The starting design is a 93-residue helical minibinder modelled against FAD synthase.

Target sequence: MTNDNPRTVIAQGTFDLLHPGHVHYLEEAAAMGDELYVIVARKSNVDHKKAPICSAAQRRDVVDALEVVDEAILGHEEDIFVPIERIDPDVIALGHDQHHDADAIEDELERRGIDCVVDRASGRESTREDEVLSTRLIIDRILERRDR

Starting design: SRTLREARALIERIRALAGRRRVPRSTASRGLKAANRFSVRLVKRTGGDPLARRLYREVAALKAQFPTETDYRAFLRRLLAVMEGFLRRLRAQ

Here is the predicted structure of the unmutated complex.
Amino acid sequence: MTNDNPRTVIAQGTFDLLHPGHVHYLEEAAAMGDELYVIVARKSNVDHKKAPICSAAQRRDVVDALEVVDEAILGHEEDIFVPIERIDPDVIALGHDQHHDADAIEDELERRGIDCVVDRASGRESTREDEVLSTRLIIDRILERRDR
Amino acid sequence: SRTLREARALIERIRALAGRRRVPRSTASRGLKAANRFSVRLVKRTGGDPLARRLYREVAALKAQFPTETDYRAFLRRLLAVMEGFLRRLRAQ
């Protein structure tokens, strides 16, 4: 068995109300290497309509408990690359629909001299009618079923 | 040395987990994650030292078994044996 040097992978995201799409992304990210760090965003957007439901600390704690995650950490308040520099990963795993961010991330990695490959996870397609694959859809379903 | 102290501390931690009255899957997972982190960081820190690479391979093999594991105490004992073997080899240098 060829056994190259171990690879450290970073995944990142908000991870508010968890759903199977989040789990799929993290499973694919973990498969890209031997150790998976997850950076949980402190803020997603100051716009009230986009604020996460759960606190950053709670979202980090829930992600940290996932079996495929070796460690979850809070992102930096201003510079998402600070924790990336500290961890010094071999791979940054992007989510299915983050292809617009890939070029900017690769440019910034080059500018900072971080020797890291950017790879992308596939999207999860629904396999059952009852699956909800976004935080927004979870919220919508709650509002629909628990009309308050 | 730093590596020797870390390995001893990790061994004592894994031994304590294996010795609990109950060993649910989450307890075994914690032991495995600690060993995996140690082995990965050791390979990187040592630039691929042969003892570190051997430990990494042995832990990786256990990690590959874990998804289908059903006896979590026995799993931790196998992990403990791997760590103890590493310690013996390290001390023999």
């Amino acid at each position: 068995m060829t056994n190259d040097n171990p690879r450290t992978v970073i995944a990142q995201g908000t991870f508010d109300l968890l759903h199977p799409g989040h789990v799929h992304y993290l499973e694919e990210a973990a498969a890209m290497g031997d150790e998976l760090y997850v950076i949980v965003a402190r803020k997603s957007n100051v716009d009230h309509k986009k604020a996460p439901i759960c606190s950053a600390a709670q979202r980090r704690d829930v992600v940290d408990a996932l079996e495929v995650v070796d460690e979850a950490i809070l992102g930096h308040e201003e510079d998402i690359f600070v924790p990336i520099e500290r961890i010094d990963p071999d791979v940054i795993a992007l989510g299915h629909d983050q292809h617009h961010d890939a070029d900017a991330i690769e440019d910034e990695l080059e500018r900072r001299g971080i020797d890291c490959v950017v790879d992308r996870a596939s999207g999860r397609e629904s396999t059952r009618e009852d699956e909800v694959l976004s935080t927004r859809l979870i919220i919508d379903r709650i509002l629909e079923r628990r009309d308050r | 040395s730093r590596t020797l102290r870390e390995a001893r501390a990790l061994i004592e931690r894994i031994r304590a987990l294996a010795g609990r009255r109950r060993v649910p899957r989450s307890t075994a997972s914690r032991g495995l994650k600690a060993a995996n982190r140690f082995s990965v960081r050791l390979v990187k820190r040592t630039g691929g030292d042969p003892l570190a690479r051997r430990l990494y391979r042995e832990v990786a093999a256990l990690k590959a078994q874990f998804p289908t594991e059903t006896d979590y105490r026995a799993f931790l004992r196998r992990l403990l044996a791997v760590m103890e073997g590493f310690l013996r080899r390290l001390r023999a240098q």

The binder's second and third helices lie against a largely acidic patch of target loops and strands. From helix 2, Arg25, Arg37, Arg41 and Lys44 form salt bridges, Lys33 and Asn36 hydrogen-bond to target backbone, and Val40 and Val43 rest on the target's Pro6. Helix 3 adds Arg53, Tyr56, Lys63 and Phe66. All structures and binding outcomes here come from computation, not experiment. Each candidate is compared with the parent sequence, meaning the best design so far.

## Candidate 1: Lys33Arg

Lys33Arg is predicted to be very harmful. In the parent sequence, Lys33 on helix 2 hydrogen-bonds to the backbone of target Leu66 and Val69 and lies against Glu67. Arginine keeps the charge, yet the complex cannot be modelled reliably. Its broad, flat tip may fit this loop less well than lysine's compact amino group.

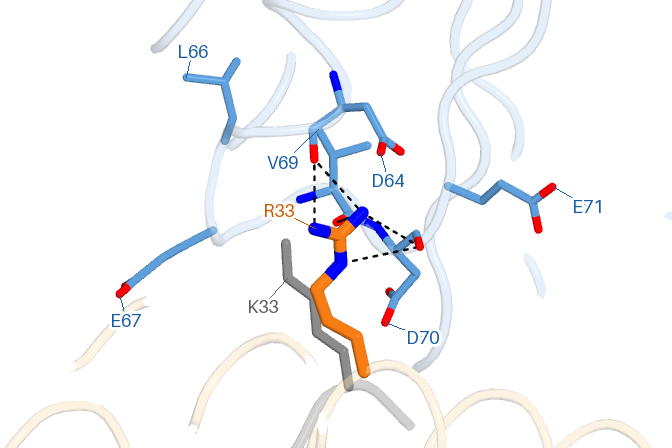
Lys33Arg near target Leu66, Glu67 and Val69, with the old side chain gray, the new one orange and target residues blue. In every panel, a dashed line is a polar contact in that particular model; the text follows the consensus of the predictions, so the two can differ.

## Candidate 2: Arg57Thr

Arg57Thr is predicted to be harmless, but brings no gain. Neither side chain at this helix 3 position touches the target consistently, which probably explains the tolerance. Binder Lys33 adds a hydrogen bond to the backbone of target Asp64, to no evident benefit. Arg57 stays.

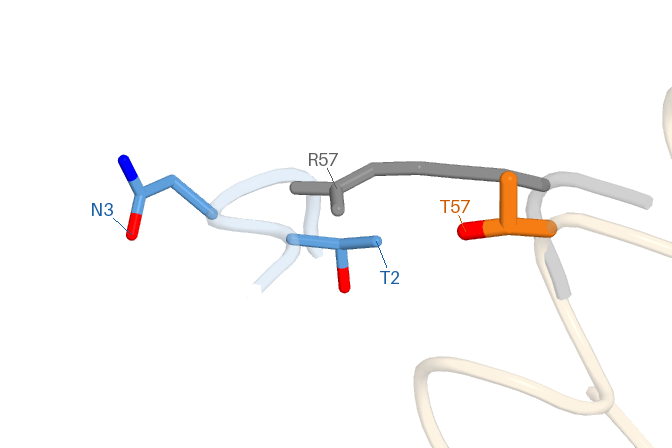
Arg57Thr, shown with target Thr2 and Asn3.

## Candidate 3: Lys33Met

With Lys33Met, the design is a far poorer predicted binder, and its placement becomes uncertain. Methionine resembles lysine in shape but cannot donate hydrogen bonds to the target's Leu66 and Val69 backbone. Together with the arginine result, this suggests the site needs both a donor and the right geometry.

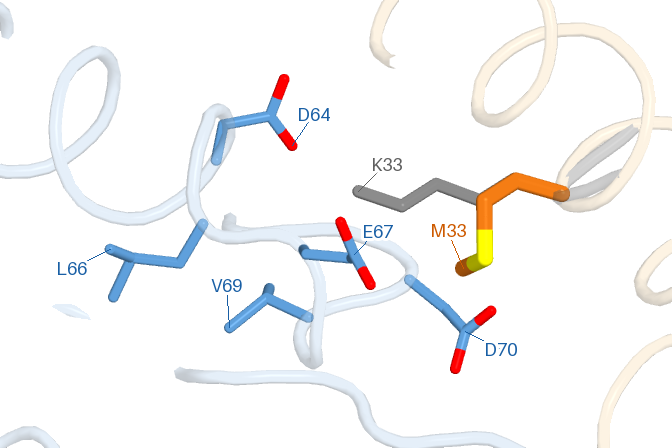
Lys33Met laid onto the parent's pose, near target Leu66, Glu67 and Val69.

## Candidate 4: Tyr56Asp

Tyr56Asp is predicted to be severely harmful. The tyrosine on helix 3 packs against target Pro6 and Asp34 and hydrogen-bonds to the latter. With aspartate, no dependable binding mode emerges. Removing the ring and setting a negative charge beside the target's Asp34 could both contribute.

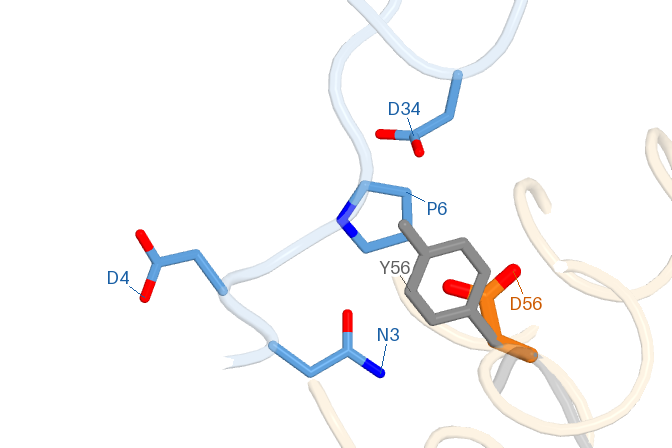
Tyr56Asp laid onto the parent's pose, near target Pro6 and Asp34.

## Candidate 5: Lys44Met

Lys44Met makes a much poorer predicted binder. Lys44 on helix 2 hydrogen-bonds to target Thr8 and forms a salt bridge with Asp90. A neutral methionine can take over neither role, which plausibly explains why the candidate finds no convincing position on the target.

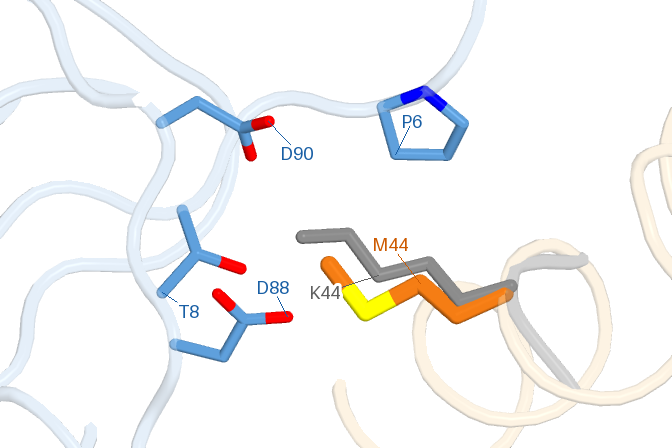
Lys44Met laid onto the parent's pose, near target Thr8 and Asp90.

## Candidate 6: Asn36Arg

Asn36Arg is predicted to be harmful. Arginine retains this helix 2 position's hydrogen bond to the backbone of target Asp34 and adds salt bridges with Glu35 and Asp70. Binder Lys33 and Arg37 also reach target Asp64, but Tyr56 loses its hydrogen bond to Asp34. These mostly favorable changes do not explain the decline, a reminder that extra salt bridges need not improve a design.

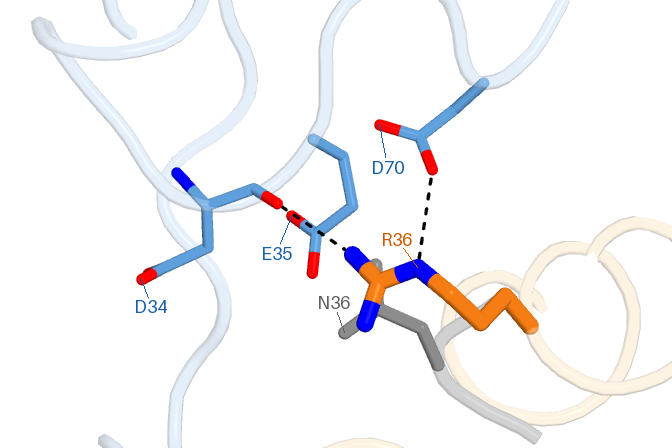
Asn36Arg beside target Asp34, Glu35 and Asp70.

## Candidate 7: Asn36Lys

Asn36Lys is predicted to be helpful. Lysine keeps asparagine's hydrogen bond to the target's Asp34 backbone, packs along Asp34 and Glu35, and forms a salt bridge with Asp70. Since arginine supplied the same charge without benefit, the advantage probably depends on how the slimmer chain fits among these acids. This candidate becomes the parent sequence.

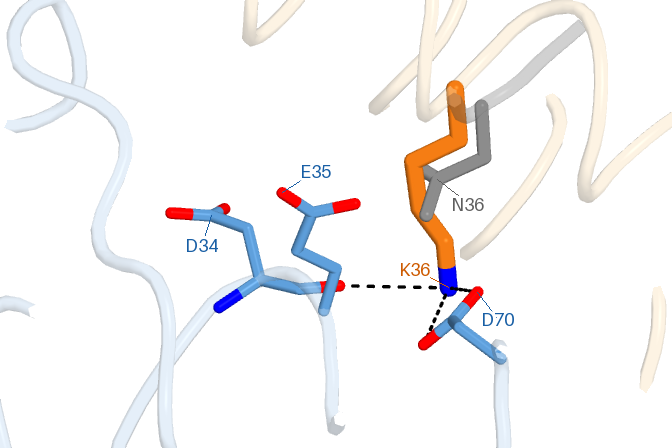
Asn36Lys beside target Asp34, Glu35 and Asp70.

## Candidate 8: Val40His

A far poorer predicted binder results from Val40His. Val40 sits on helix 2, against target Pro6 and Glu35. Histidine's rigid, polar ring may be hard to accommodate where a small aliphatic group was packed, though the modelled complex is too uncertain to show this.

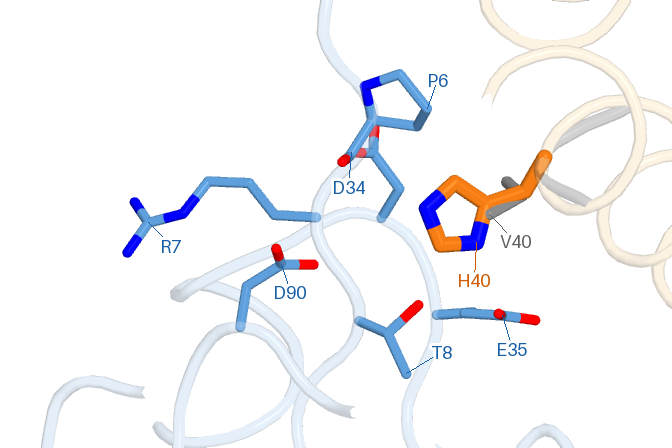
Val40His laid onto the parent's pose, near target Pro6 and Glu35.

## Candidate 9: Lys44Arg

Lys44Arg is predicted to be strongly harmful. Arginine preserves the salt bridge with target Asp90, but gives up lysine's hydrogen bond to Thr8 and its packing on Pro6, bonding to the Asp88 backbone instead. Other contacts shift, with binder Lys36 and Tyr56 no longer packing on target Asp34. As with methionine, losing the link to Thr8 may matter, and charge alone appears insufficient.

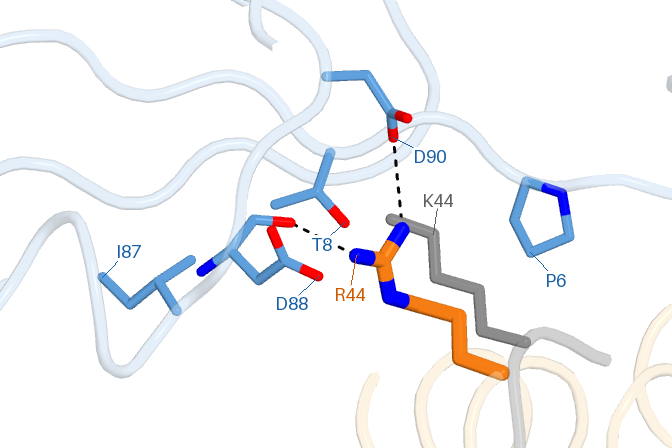
Lys44Arg among target Pro6, Thr8, Asp88 and Asp90.

## Candidate 10: Val43Leu

Val43Leu yields a much poorer predicted binder. Both side chains pack on target Pro6 from helix 2, so the direct contact offers no explanation. Elsewhere, some contacts form while others break, including Lys36's packing and Tyr56's hydrogen bond with target Asp34. The longer leucine may nudge the binder out of position.

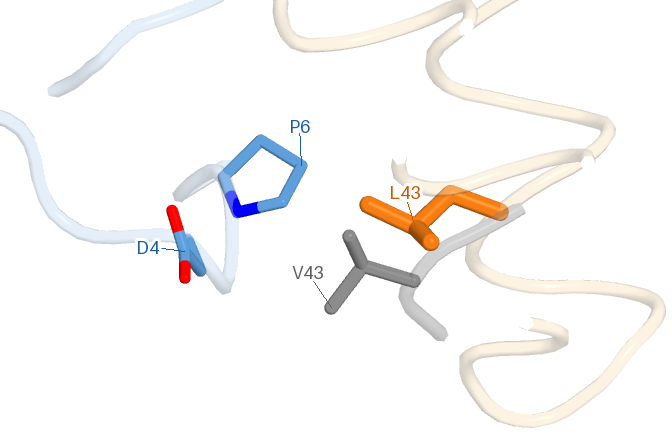
Val43Leu beside target Asp4 and Pro6.

## Candidate 11: Arg53Pro

Arg53Pro is predicted to be harmful. In the parent sequence, Arg53 on helix 3 lies against target Asp4 and hydrogen-bonds to its backbone and to Asn5. Proline makes no lasting target contact, and binder Lys36 and Tyr56 stop packing on Asp34. The lost hold on the target's N-terminal loop is a likely cause, although proline may also disturb the helix.

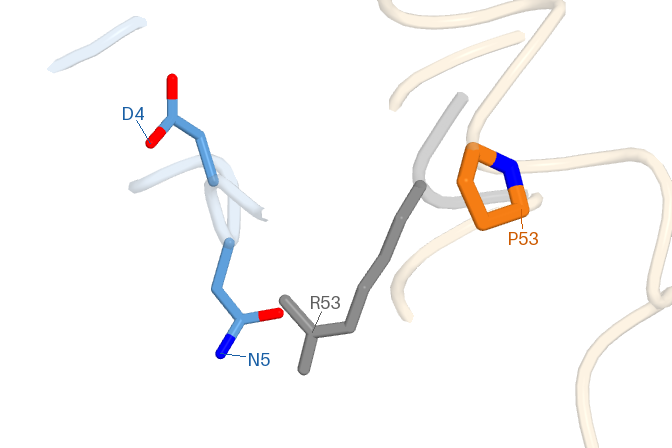
Arg53Pro near target Asp4 and Asn5.

## Candidate 12: Val40Ile

Val40Ile gives a better predicted binder. Isoleucine packs on the same target residues as valine, Pro6 and Glu35. Unlike histidine, it remains aliphatic and β-branched, and its extra carbon may fill the space more completely. The gain comes even though binder Lys36 and Tyr56 lose packing on target Asp34, and Arg53 its hydrogen bond to Asn5. Ile40 joins Lys36 in the parent sequence.

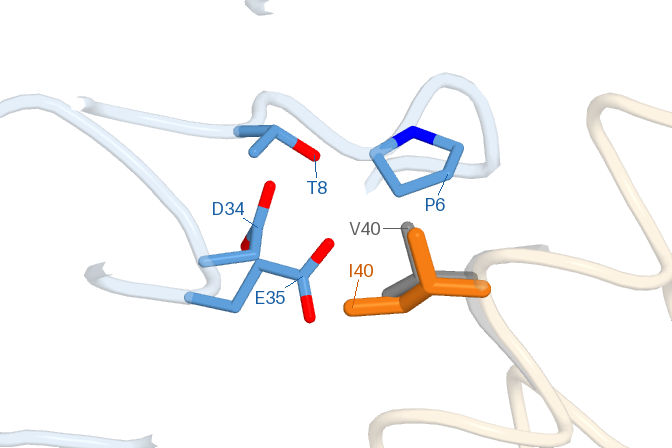
Val40Ile beside target Pro6, Asp34 and Glu35.

## Candidate 13: Lys36Phe

Lys36Phe is predicted to be very harmful. The ring packs on target Asp34 and Glu35, but lysine's hydrogen bond to the Asp34 backbone and salt bridge with Asp70 are gone. Binder Lys63 also leaves that backbone and pairs with Asp70. Packing alone seems a poor replacement for polar interactions in such acidic surroundings.

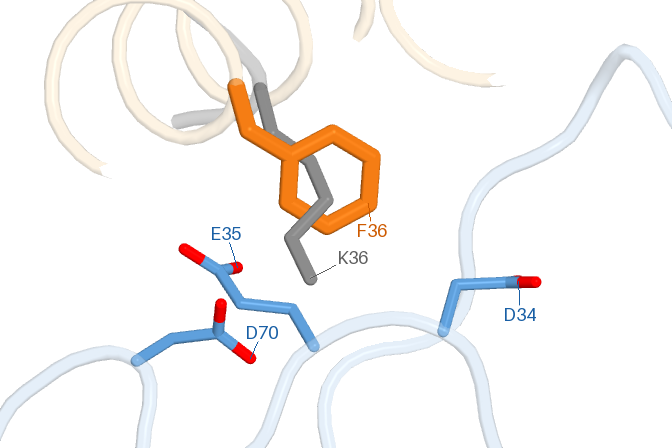
Lys36Phe beside target Asp34, Glu35 and Asp70.

## Candidate 14: Lys33Met

Made in the current parent sequence, Lys33Met again produces a far poorer predicted binder. Lysine here hydrogen-bonds to the backbone of target Leu66, Glu67 and Val69, whereas methionine only rests against Asp70. Binder Lys36, Lys44 and Lys63 lose contacts too, suggesting that the Lys33 anchor helps position the wider interface.

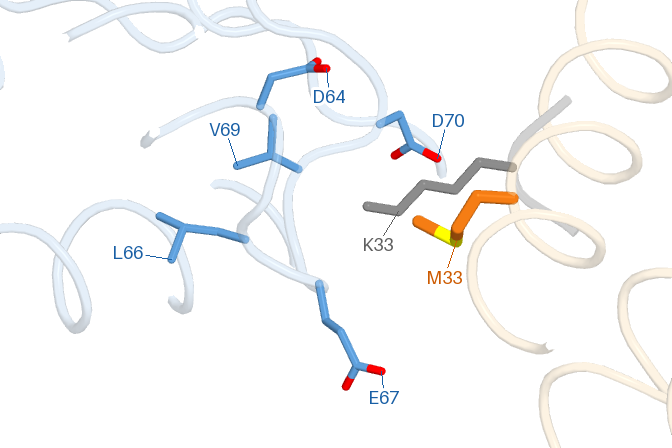
Lys33Met near target Leu66, Glu67, Val69 and Asp70.

## Candidate 15: Tyr56Phe

Tyr56Phe is predicted to be helpful. Removing the hydroxyl ends the hydrogen bond to target Asp34, but the ring still covers Asp4 and Pro6 and now packs on Asp34 too. Binder Lys36 regains its packing on Asp34, and Arg53 its hydrogen bond to Asn5. Read alongside Tyr56Asp, this suggests that the ring matters more than the hydroxyl. Phe56 is carried forward.

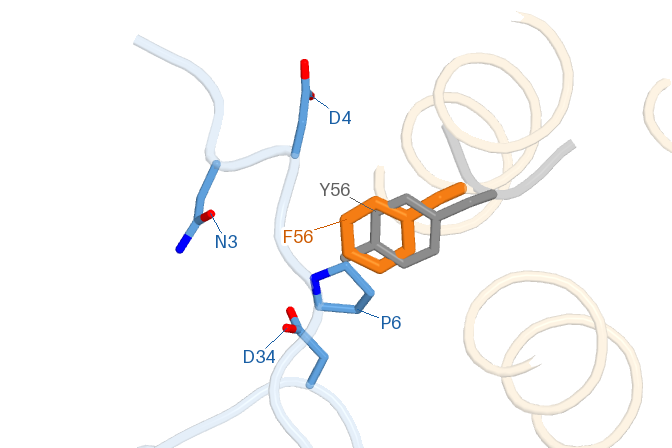
Tyr56Phe beside target Asp4, Pro6 and Asp34.

## The final design

The best design overall is Asn36Lys/Val40Ile/Tyr56Phe, a far better predicted binder than the start, with a confidently modelled interface.

Final sequence: SRTLREARALIERIRALAGRRRVPRSTASRGLKAAKRFSIRLVKRTGGDPLARRLFREVAALKAQFPTETDYRAFLRRLLAVMEGFLRRLRAQ

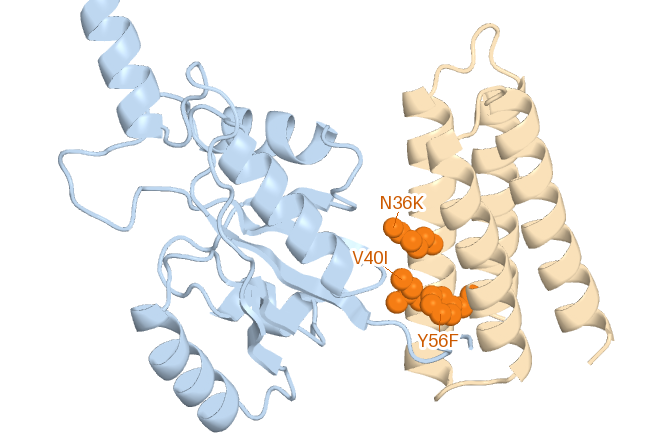
The final complex, with the target pale blue, the binder pale orange and the substituted side chains as orange spheres.

## What this target wants

The predictions favor lysine at binder positions 33, 36 and 44. Lys33 engages the target's backbone at Leu66, Glu67 and Val69, Lys36 links Asp34 with Asp70, and Lys44 links Thr8 with Asp90. Arginine and the hydrophobic replacements tried fare worse at all three, so shape appears to matter alongside charge.

Around the target's Pro6, the predictions favor closely fitted nonpolar side chains: isoleucine at binder position 40, valine at 43 and phenylalanine at 56. They argue against histidine at 40, leucine at 43 and aspartate at 56.

At the edge, binder Arg53 is preferred over proline for holding target Asp4 and Asn5. Position 57 tolerated threonine in the starting design, though Arg57 pairs with target Asp4 in the final model. Binder Arg25, Arg37, Arg41 and Lys63 supply further polar contacts, but their importance is untested.